The target was a DUF6265 domain-containing protein from Mucilaginibacter, possibly a single domain of it: MKKYLPVLTIILCSFITADNFATLHQLVGGTWKMKKKDGYTCEKWVKVNGNELKSTAFNIKGKDTSVYESVSLTNKNGVIAYTVTGAGNSQPVAFKLTTVNNNQFIFSNPAHDFPQQVVYQFINPDSIHAWVDGKYNGKVEKIDFYYKRTK

The starting design was a 69-residue minibinder: DFLSDLKKSLESALKGANLTKKEKKLIKKTIKKIDKASEDEADDIQKYIFKNFSLGLQMIIRYLFIYLN

Predicted structure:
Amino acid sequence: MKKYLPVLTIILCSFITADNFATLHQLVGGTWKMKKKDGYTCEKWVKVNGNELKSTAFNIKGKDTSVYESVSLTNKNGVIAYTVTGAGNSQPVAFKLTTVNNNQFIFSNPAHDFPQQVVYQFINPDSIHAWVDGKYNGKVEKIDFYYKRTK
Amino acid sequence: DFLSDLKKSLESALKGANLTKKEKKLIKKTIKKIDKASEDEADDIQKYIFKNFSLGLQMIIRYLFIYLN
Repeated sequence: MKKYLPVLTIILCSFITADNFATLHQLVGGTWKMKKKDGYTCEKWVKVNGNELKSTAFNIKGKDTSVYESVSLTNKNGVIAYTVTGAGNSQPVAFKLTTVNNNQFIFSNPAHDFPQQVVYQFINPDSIHAWVDGKYNGKVEKIDFYYKRTK
Repeated sequence: DFLSDLKKSLESALKGANLTKKEKKLIKKTIKKIDKASEDEADDIQKYIFKNFSLGLQMIIRYLFIYLN
């Protein structure tokens, strides 16, 4: 009887504790678009393996497409990191997943000049409210992006 | 064009971002450089920004560029 109790407890804990990296797989599939005045800003996420997702971020303006950012989203022993590299030879910047609330995933780097946070809030299967924020010169700056999933 | 879109982002930062006097002066100088530049000089303007703007200011301008253009 006692030899089965530890196994049952492990199973119950696994079902109660959500896998935050597995939930982030919601990013994969189609292309996330936000309409702008003269086109779209887009993100496309792909699965690299069970512990890595990658994105490209690009603008569409008429027929022209220009990549401006890539992201590597990794899970290394439960440490989830959002590592962004800008177009050109910018140094990568890593933000660690520090908070998950109600489908809101907060990636933080408190030592960064701006932003100190990158946030993805999953509104429904086809809508994301994302933003970057941080203190800059003593006040909060925030820039919001409202994405819809497209084919 | 890229330089016109970059100018819009710099102007937006002047109006709405929390900038120091030094940062405002630097952005105004960069706008003047853009006004004198042709589109084939866009790389020179980007190198000027990379060299002279703090990383935080570069990120503000980048995200404004993405949002606006």

The site lay mostly on the target's strands and adjoining loops. Binder helix 4 rested against hydrophobic side chains there, including Tyr68, Phe114, Tyr136, Ile143 and Phe145, while binder Asp5, Asn18 and Glu23 added polar contacts. All structures and effects on binding described here were computed predictions, not measurements. Each design was made from the best one so far, called the incumbent.

## Design 1: Arg62Gly

Binder Arg62, in helix 4, hydrogen-bonded to the backbone of target Tyr68. Given Arg62Gly, the variant was expected to roughly equal the incumbent in binding the target. Glycine made no lasting contact, suggesting that arginine's hydrogen bond had been worth little on balance. The starting design stayed.

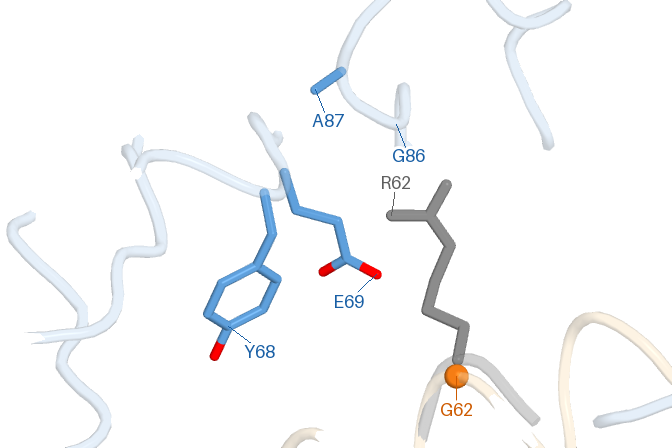
Arg62Gly near target Tyr68 and Glu69, with the old side chain in gray, the new one in orange and target residues in blue. The close-ups each come from a single predicted structure, whose polar contacts are dashed; a bond that most other predictions lack is treated as absent in the text.

## Design 2: Gly56Lys

Binder Gly56, in helix 4, only grazed target Asp113, Phe114 and Tyr136. With Gly56Lys, the binder was predicted to bind far less readily. No reliable pose emerged, and the replacement was dropped. A long side chain probably had no room so near the target.

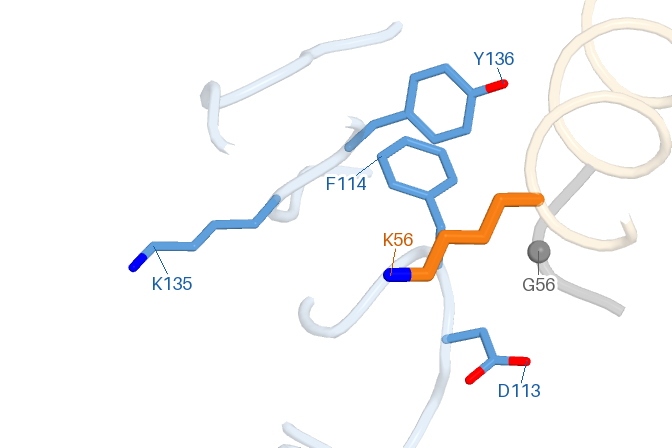
Gly56Lys beside target Asp113, Phe114 and Tyr136.

## Design 3: Met59Ile

Binder Met59, in helix 4, lay against target Phe114. The Met59Ile variant showed weaker predicted binding than the incumbent and was set aside. Isoleucine still reached Phe114, but binder Tyr63 lost target Pro115 and binder Tyr67 lost target Ile143. The shorter, branched side chain may have changed how the helix sat.

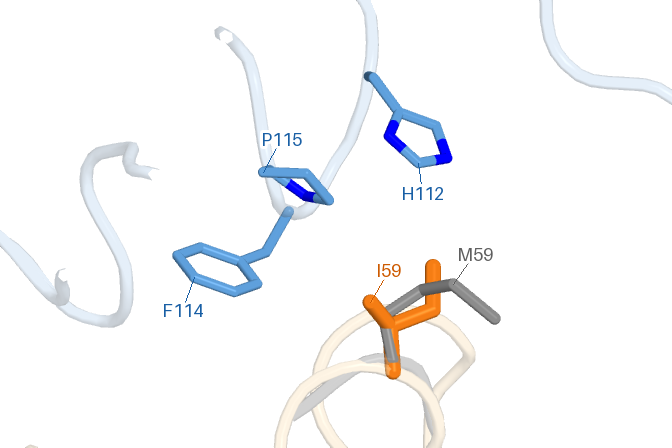
Met59Ile with target His112, Phe114 and Pro115.

## Design 4: Ile60Glu

Binder Ile60, in helix 4, packed against target Phe114 and Tyr136. Given Ile60Glu, the variant was expected to fall far short of the incumbent in binding. It could not be placed with confidence and was discarded. Burying a carboxylate against two aromatic rings probably cost hydration with little in return.

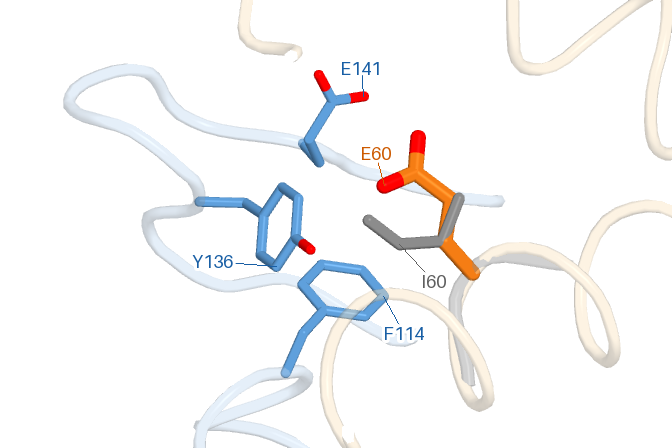
Ile60Glu laid onto the incumbent's pose, near target Phe114 and Tyr136.

## Design 5: Glu23Trp/Ser54Trp

Binder Glu23, in helix 2, hydrogen-bonded to target Tyr136 and Asn137 and leaned on Tyr136, which binder loop residue Ser54 only brushed. Carrying Glu23Trp/Ser54Trp, the binder was predicted to bind much less readily. It had no dependable pose, and neither replacement was kept. Lost hydrogen bonds or the bulk of either tryptophan could have been responsible.

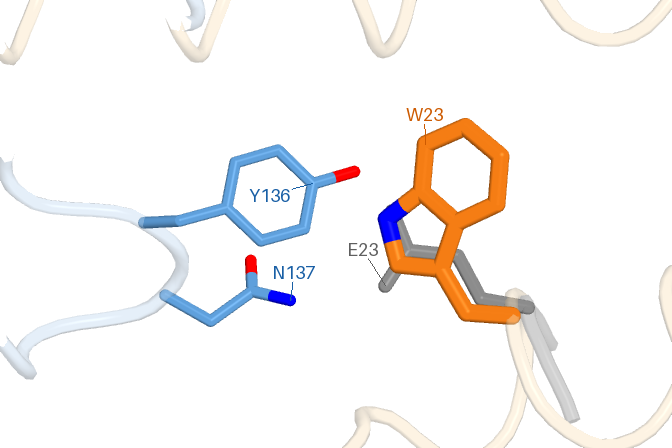
Glu23Trp laid onto the incumbent's pose, beside target Tyr136 and Asn137.

## Design 6: Glu23Lys

Binder Glu23, the partner of target Tyr136 and Asn137, was next replaced alone. The Glu23Lys variant showed far weaker computed binding than the incumbent and was rejected. Again the pose was uncertain. Neither lysine's nor tryptophan's side chain can accept hydrogen bonds as glutamate does, which may explain both results.

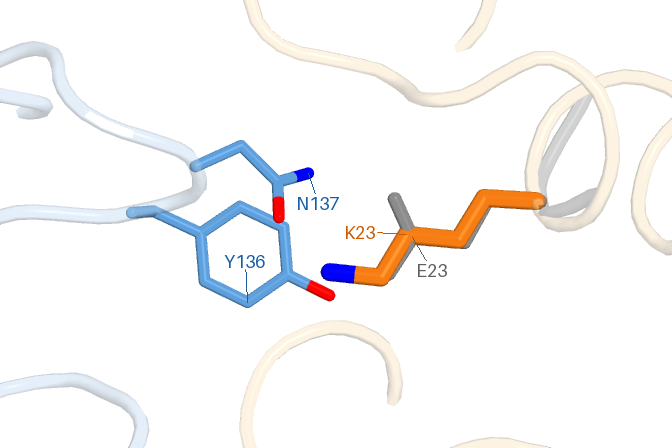
Glu23Lys laid onto the incumbent's pose, beside target Tyr136 and Asn137.

## Design 7: Arg62Met

Binder Arg62 still held its hydrogen bond to the backbone of target Tyr68. Given Arg62Met, the variant was expected to surpass the incumbent in binding, and it took over. Methionine only skimmed target Glu69, but binder Tyr63 gained packing on Glu69 while leaving target Pro115. Since glycine had brought no gain, the benefit perhaps came from methionine helping its neighbor settle, beyond simply removing arginine.

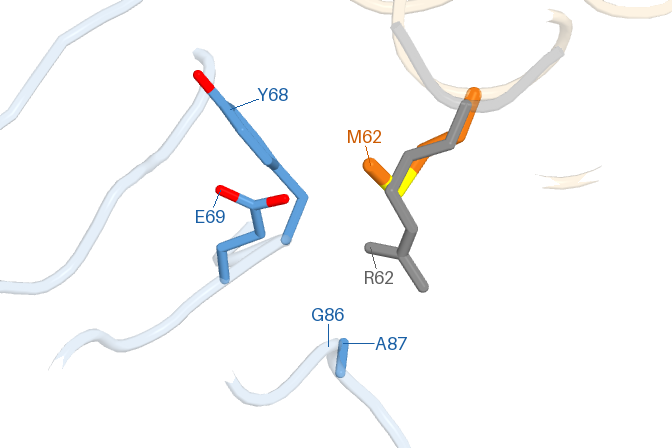
Arg62Met near target Tyr68, Glu69 and Gly86.

## Design 8: Leu57Phe

Binder Leu57, in helix 4, hydrogen-bonded through its backbone to target Tyr136. With Leu57Phe, the binder was predicted to bind less readily, so leucine stayed. The new ring packed against Tyr136, but the hydrogen bond disappeared, apparently a poor exchange.

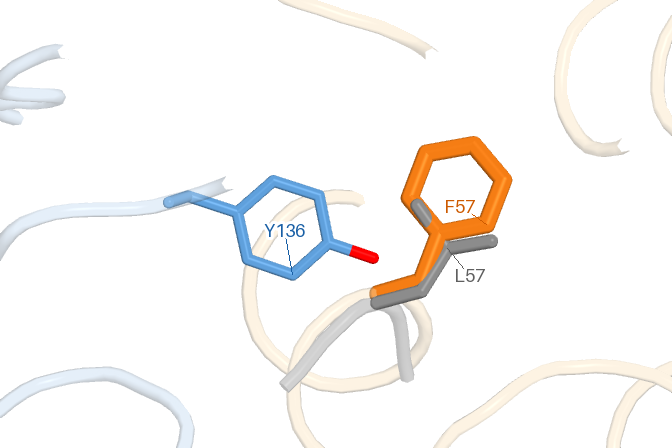
Leu57Phe beside target Tyr136.

## Design 9: Ile66Met

Binder Ile66, in helix 4, touched target Thr41, Tyr68 and Phe145, and its backbone hydrogen-bonded to target Lys36. The Ile66Met variant showed predicted binding on par with the incumbent and was not adopted.

Methionine kept those contacts, reached target Ala57 and Glu69, and added a backbone hydrogen bond to Thr41. Binder Met62 and Phe65 gained packing too. However, binder Met59 traded target Phe114 for His112, binder Leu57 lost its hydrogen bond, and binder Tyr63 left Glu69. Gains and losses seemed to cancel.

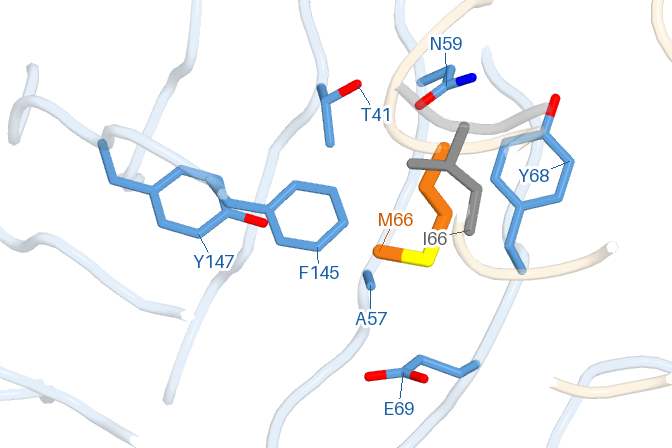
Ile66Met among target Thr41, Ala57, Tyr68, Glu69 and Phe145.

## Design 10: Met59Trp/Tyr67Lys

In binder helix 4, Met59 rested on target Phe114 and Tyr67 on target Met34. Given Met59Trp/Tyr67Lys, the variant was expected to outdo the incumbent in binding, and both replacements were carried forward.

Trp59 spread across target Val84, Val93, His112, Phe114 and Pro115. Lys67 hydrogen-bonded to the backbone of target Asp144 and lay along Phe145. The broad indole plausibly filled a largely hydrophobic patch, while lysine offered both a nonpolar stem and a polar tip. Their separate contributions were not resolved.

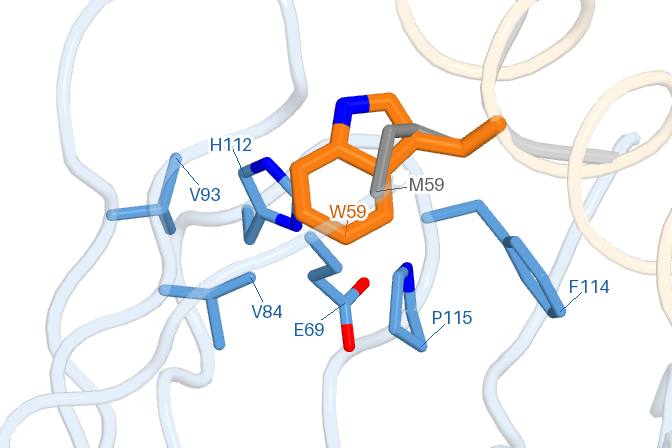
Met59Trp among target Val84, Val93, His112, Phe114 and Pro115.

## Design 11: Ala17Phe/Gly56Ser

Binder loop residue Ala17 scarcely reached target Glu141, and the backbone of binder Gly56 now hydrogen-bonded to target Asp113. Bearing Ala17Phe/Gly56Ser, the binder was predicted to bind less readily, and the pair was dropped.

Phe17 packed against target Phe114, Glu141 and Ile143. Ser56 gave up Asp113, instead touching Phe114 and bonding to its backbone, while binder Asn18 lost hydrogen bonds to target Lys139, Val140 and Glu141 and gained one to Asn137. Crowding at position 56 would fit design 2, but the rearranged loop could also have mattered.

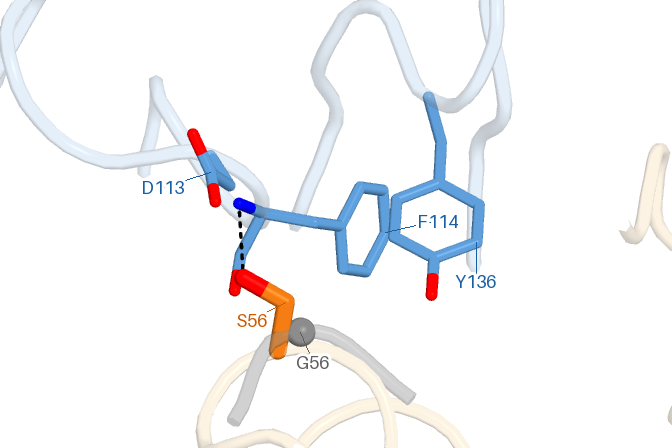
Gly56Ser near target Asp113, Phe114 and Tyr136.

## Design 12: Asp5Val/Lys67Arg

Binder Asp5, in helix 1, formed a salt bridge with target Lys61, and binder Lys67 engaged target Phe145 and the Asp144 backbone. The Asp5Val/Lys67Arg variant showed weaker modelled binding than the incumbent, which stayed. Valine found no stable partner, and arginine packed on target Ile143 instead. Binder Asn69 also exchanged its hydrogen bond to target Lys36 for packing. Any of these lost polar links might have explained the decline.

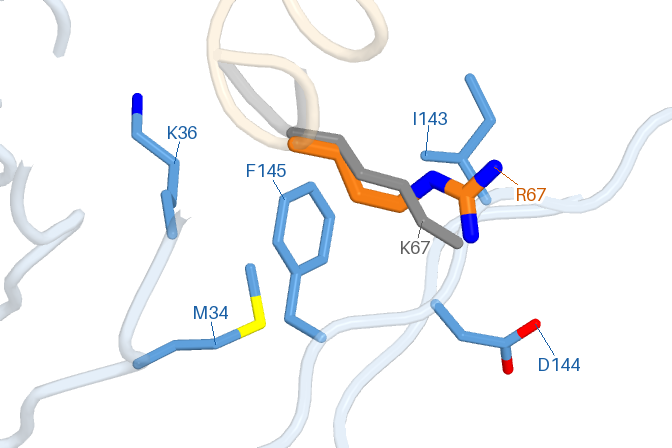
Lys67Arg near target Ile143, Asp144 and Phe145.

## Design 13: Gly56Met

Binder Gly56 lay close enough to bond to target Asp113 through its backbone. Given Gly56Met, the variant was expected to fall far below the incumbent in binding. It yielded no trustworthy pose and was abandoned. Neutral methionine fared like charged lysine, pointing to size as the likely problem.

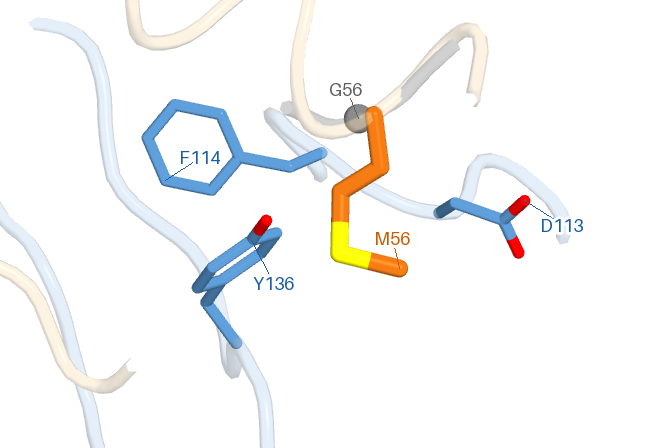
Gly56Met beside target Asp113, Phe114 and Tyr136.

## Design 14: Lys67Phe

Binder Lys67 bonded to the backbone of target Asp144 and rested on Phe145. With Lys67Phe, the binder was predicted to bind less readily, so lysine remained. The ring contacted target Met34, Ile143 and Phe145, binder Phe50 reached target Asn89, and binder Asn18 switched hydrogen-bond partners. As with arginine, the Asp144 bond was lost, and extra packing apparently did not compensate.

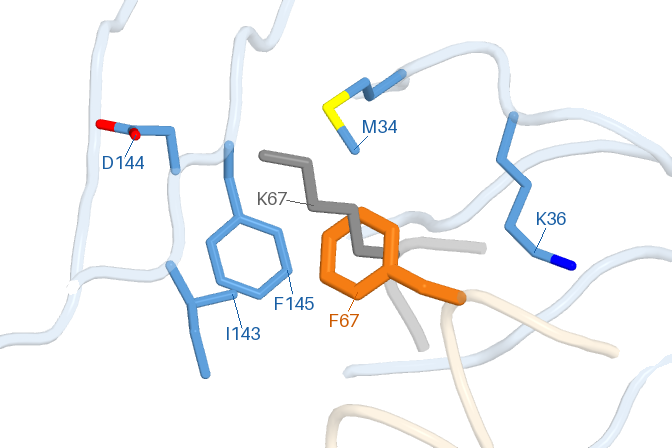
Lys67Phe among target Met34, Ile143, Asp144 and Phe145.

## Design 15: Ala17Phe/Met62Arg/Ile66Met

Binder Ala17 and Met62 lightly touched target Glu141 and Glu69, respectively, while binder Ile66 contacted target Lys36, Thr41, Tyr68 and Phe145. The Ala17Phe/Met62Arg/Ile66Met variant showed stronger predicted binding and became the incumbent.

Phe17 packed against target Glu141 and Ile143. The restored Arg62 now formed a salt bridge with target Glu69 and touched Gly86. Met66 bonded through its backbone to target Thr41 and covered Tyr68, Glu69 and Phe145. Binder Trp59 gained target Phe95, binder Phe65 gained Tyr68, and binder Asn18 rearranged as in design 11, making serine the likelier culprit there.

Each residue had appeared earlier without an advantage, so their value probably depended on their surroundings. None could be credited alone.

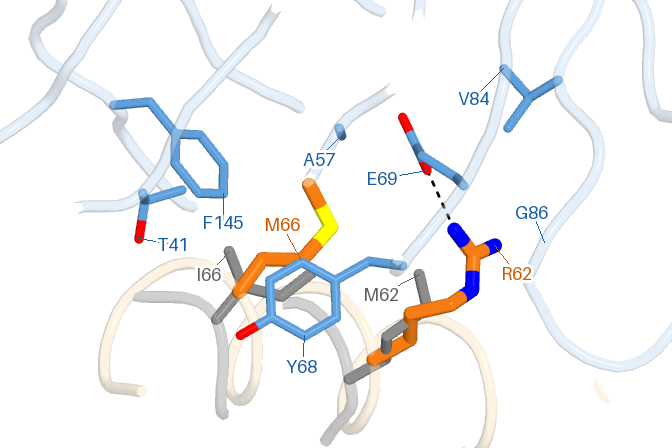
Ile66Met and Met62Arg with target Thr41, Tyr68, Glu69, Gly86 and Phe145.

## Design 16: Leu55Asp

Binder Leu55, at the start of helix 4, made only glancing contact with target Asp113. Given Leu55Asp, the variant was expected to surpass the incumbent in binding, and it was kept. Aspartate hydrogen-bonded to target His112, and binder Trp59 renewed its packing on target Phe114. A polar partner probably suited this spot better than an underused leucine, and aspartate is also often favorable in a helix's first turn.

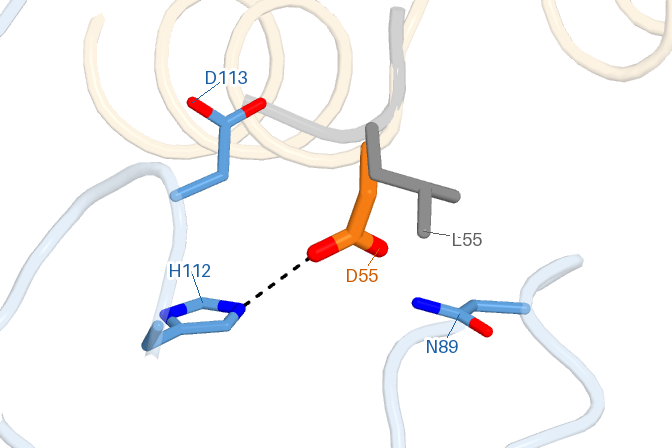
Leu55Asp near target Asn89, His112 and Asp113.

## The final design

Design 16 was the best overall: DFLSDLKKSLESALKGFNLTKKEKKLIKKTIKKIDKASEDEADDIQKYIFKNFSDGLQWIIRYLFMKLN

It differed from the start by Ala17Phe/Leu55Asp/Met59Trp/Ile66Met/Tyr67Lys, with position 62 back at arginine. Its predicted binding was far better than the start's, and its interface was modelled with confidence.

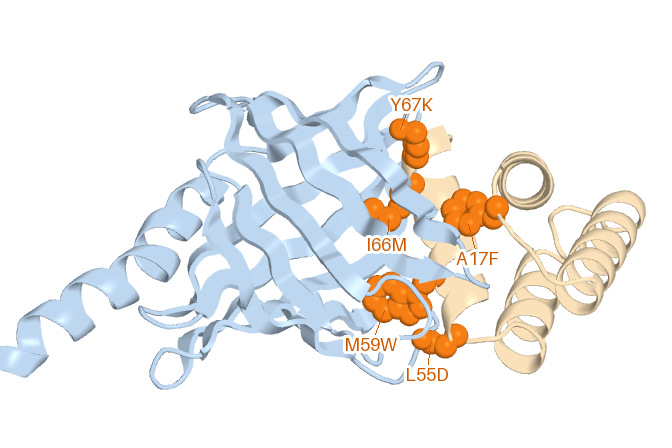
The final complex, with the target in pale blue, the binder in pale orange and side chains that differ from the start as orange spheres.

## What the target wanted

The predictions favored an interface carried by binder helix 4, with hydrophobic side chains at its center: a broad aromatic at 59 for the patch around target Val84, Phe95 and Phe114, isoleucine at 60 against target Phe114 and Tyr136, and tyrosine at 63 over target Val132, Ile143 and Phe145. Binder position 66 accepted isoleucine or methionine, and Phe17 added packing as part of a favorable combination.

Around that center, they favored specific polar pairs, binder first: Glu23 with Tyr136 and Asn137, Asp55 with His112, and Lys67 with the Asp144 backbone. Binder Asp5 kept its salt bridge to target Lys61 but was never tested alone. At binder position 62, the choice between methionine and arginine seemed to hinge on whether arginine could reach target Glu69.

The predictions argued most strongly against long side chains in place of binder Gly56, a negative charge at 60 and a charge reversal at 23. They also disfavored isoleucine at 59, and trading a hydrogen bond for aromatic packing at 57 or 67.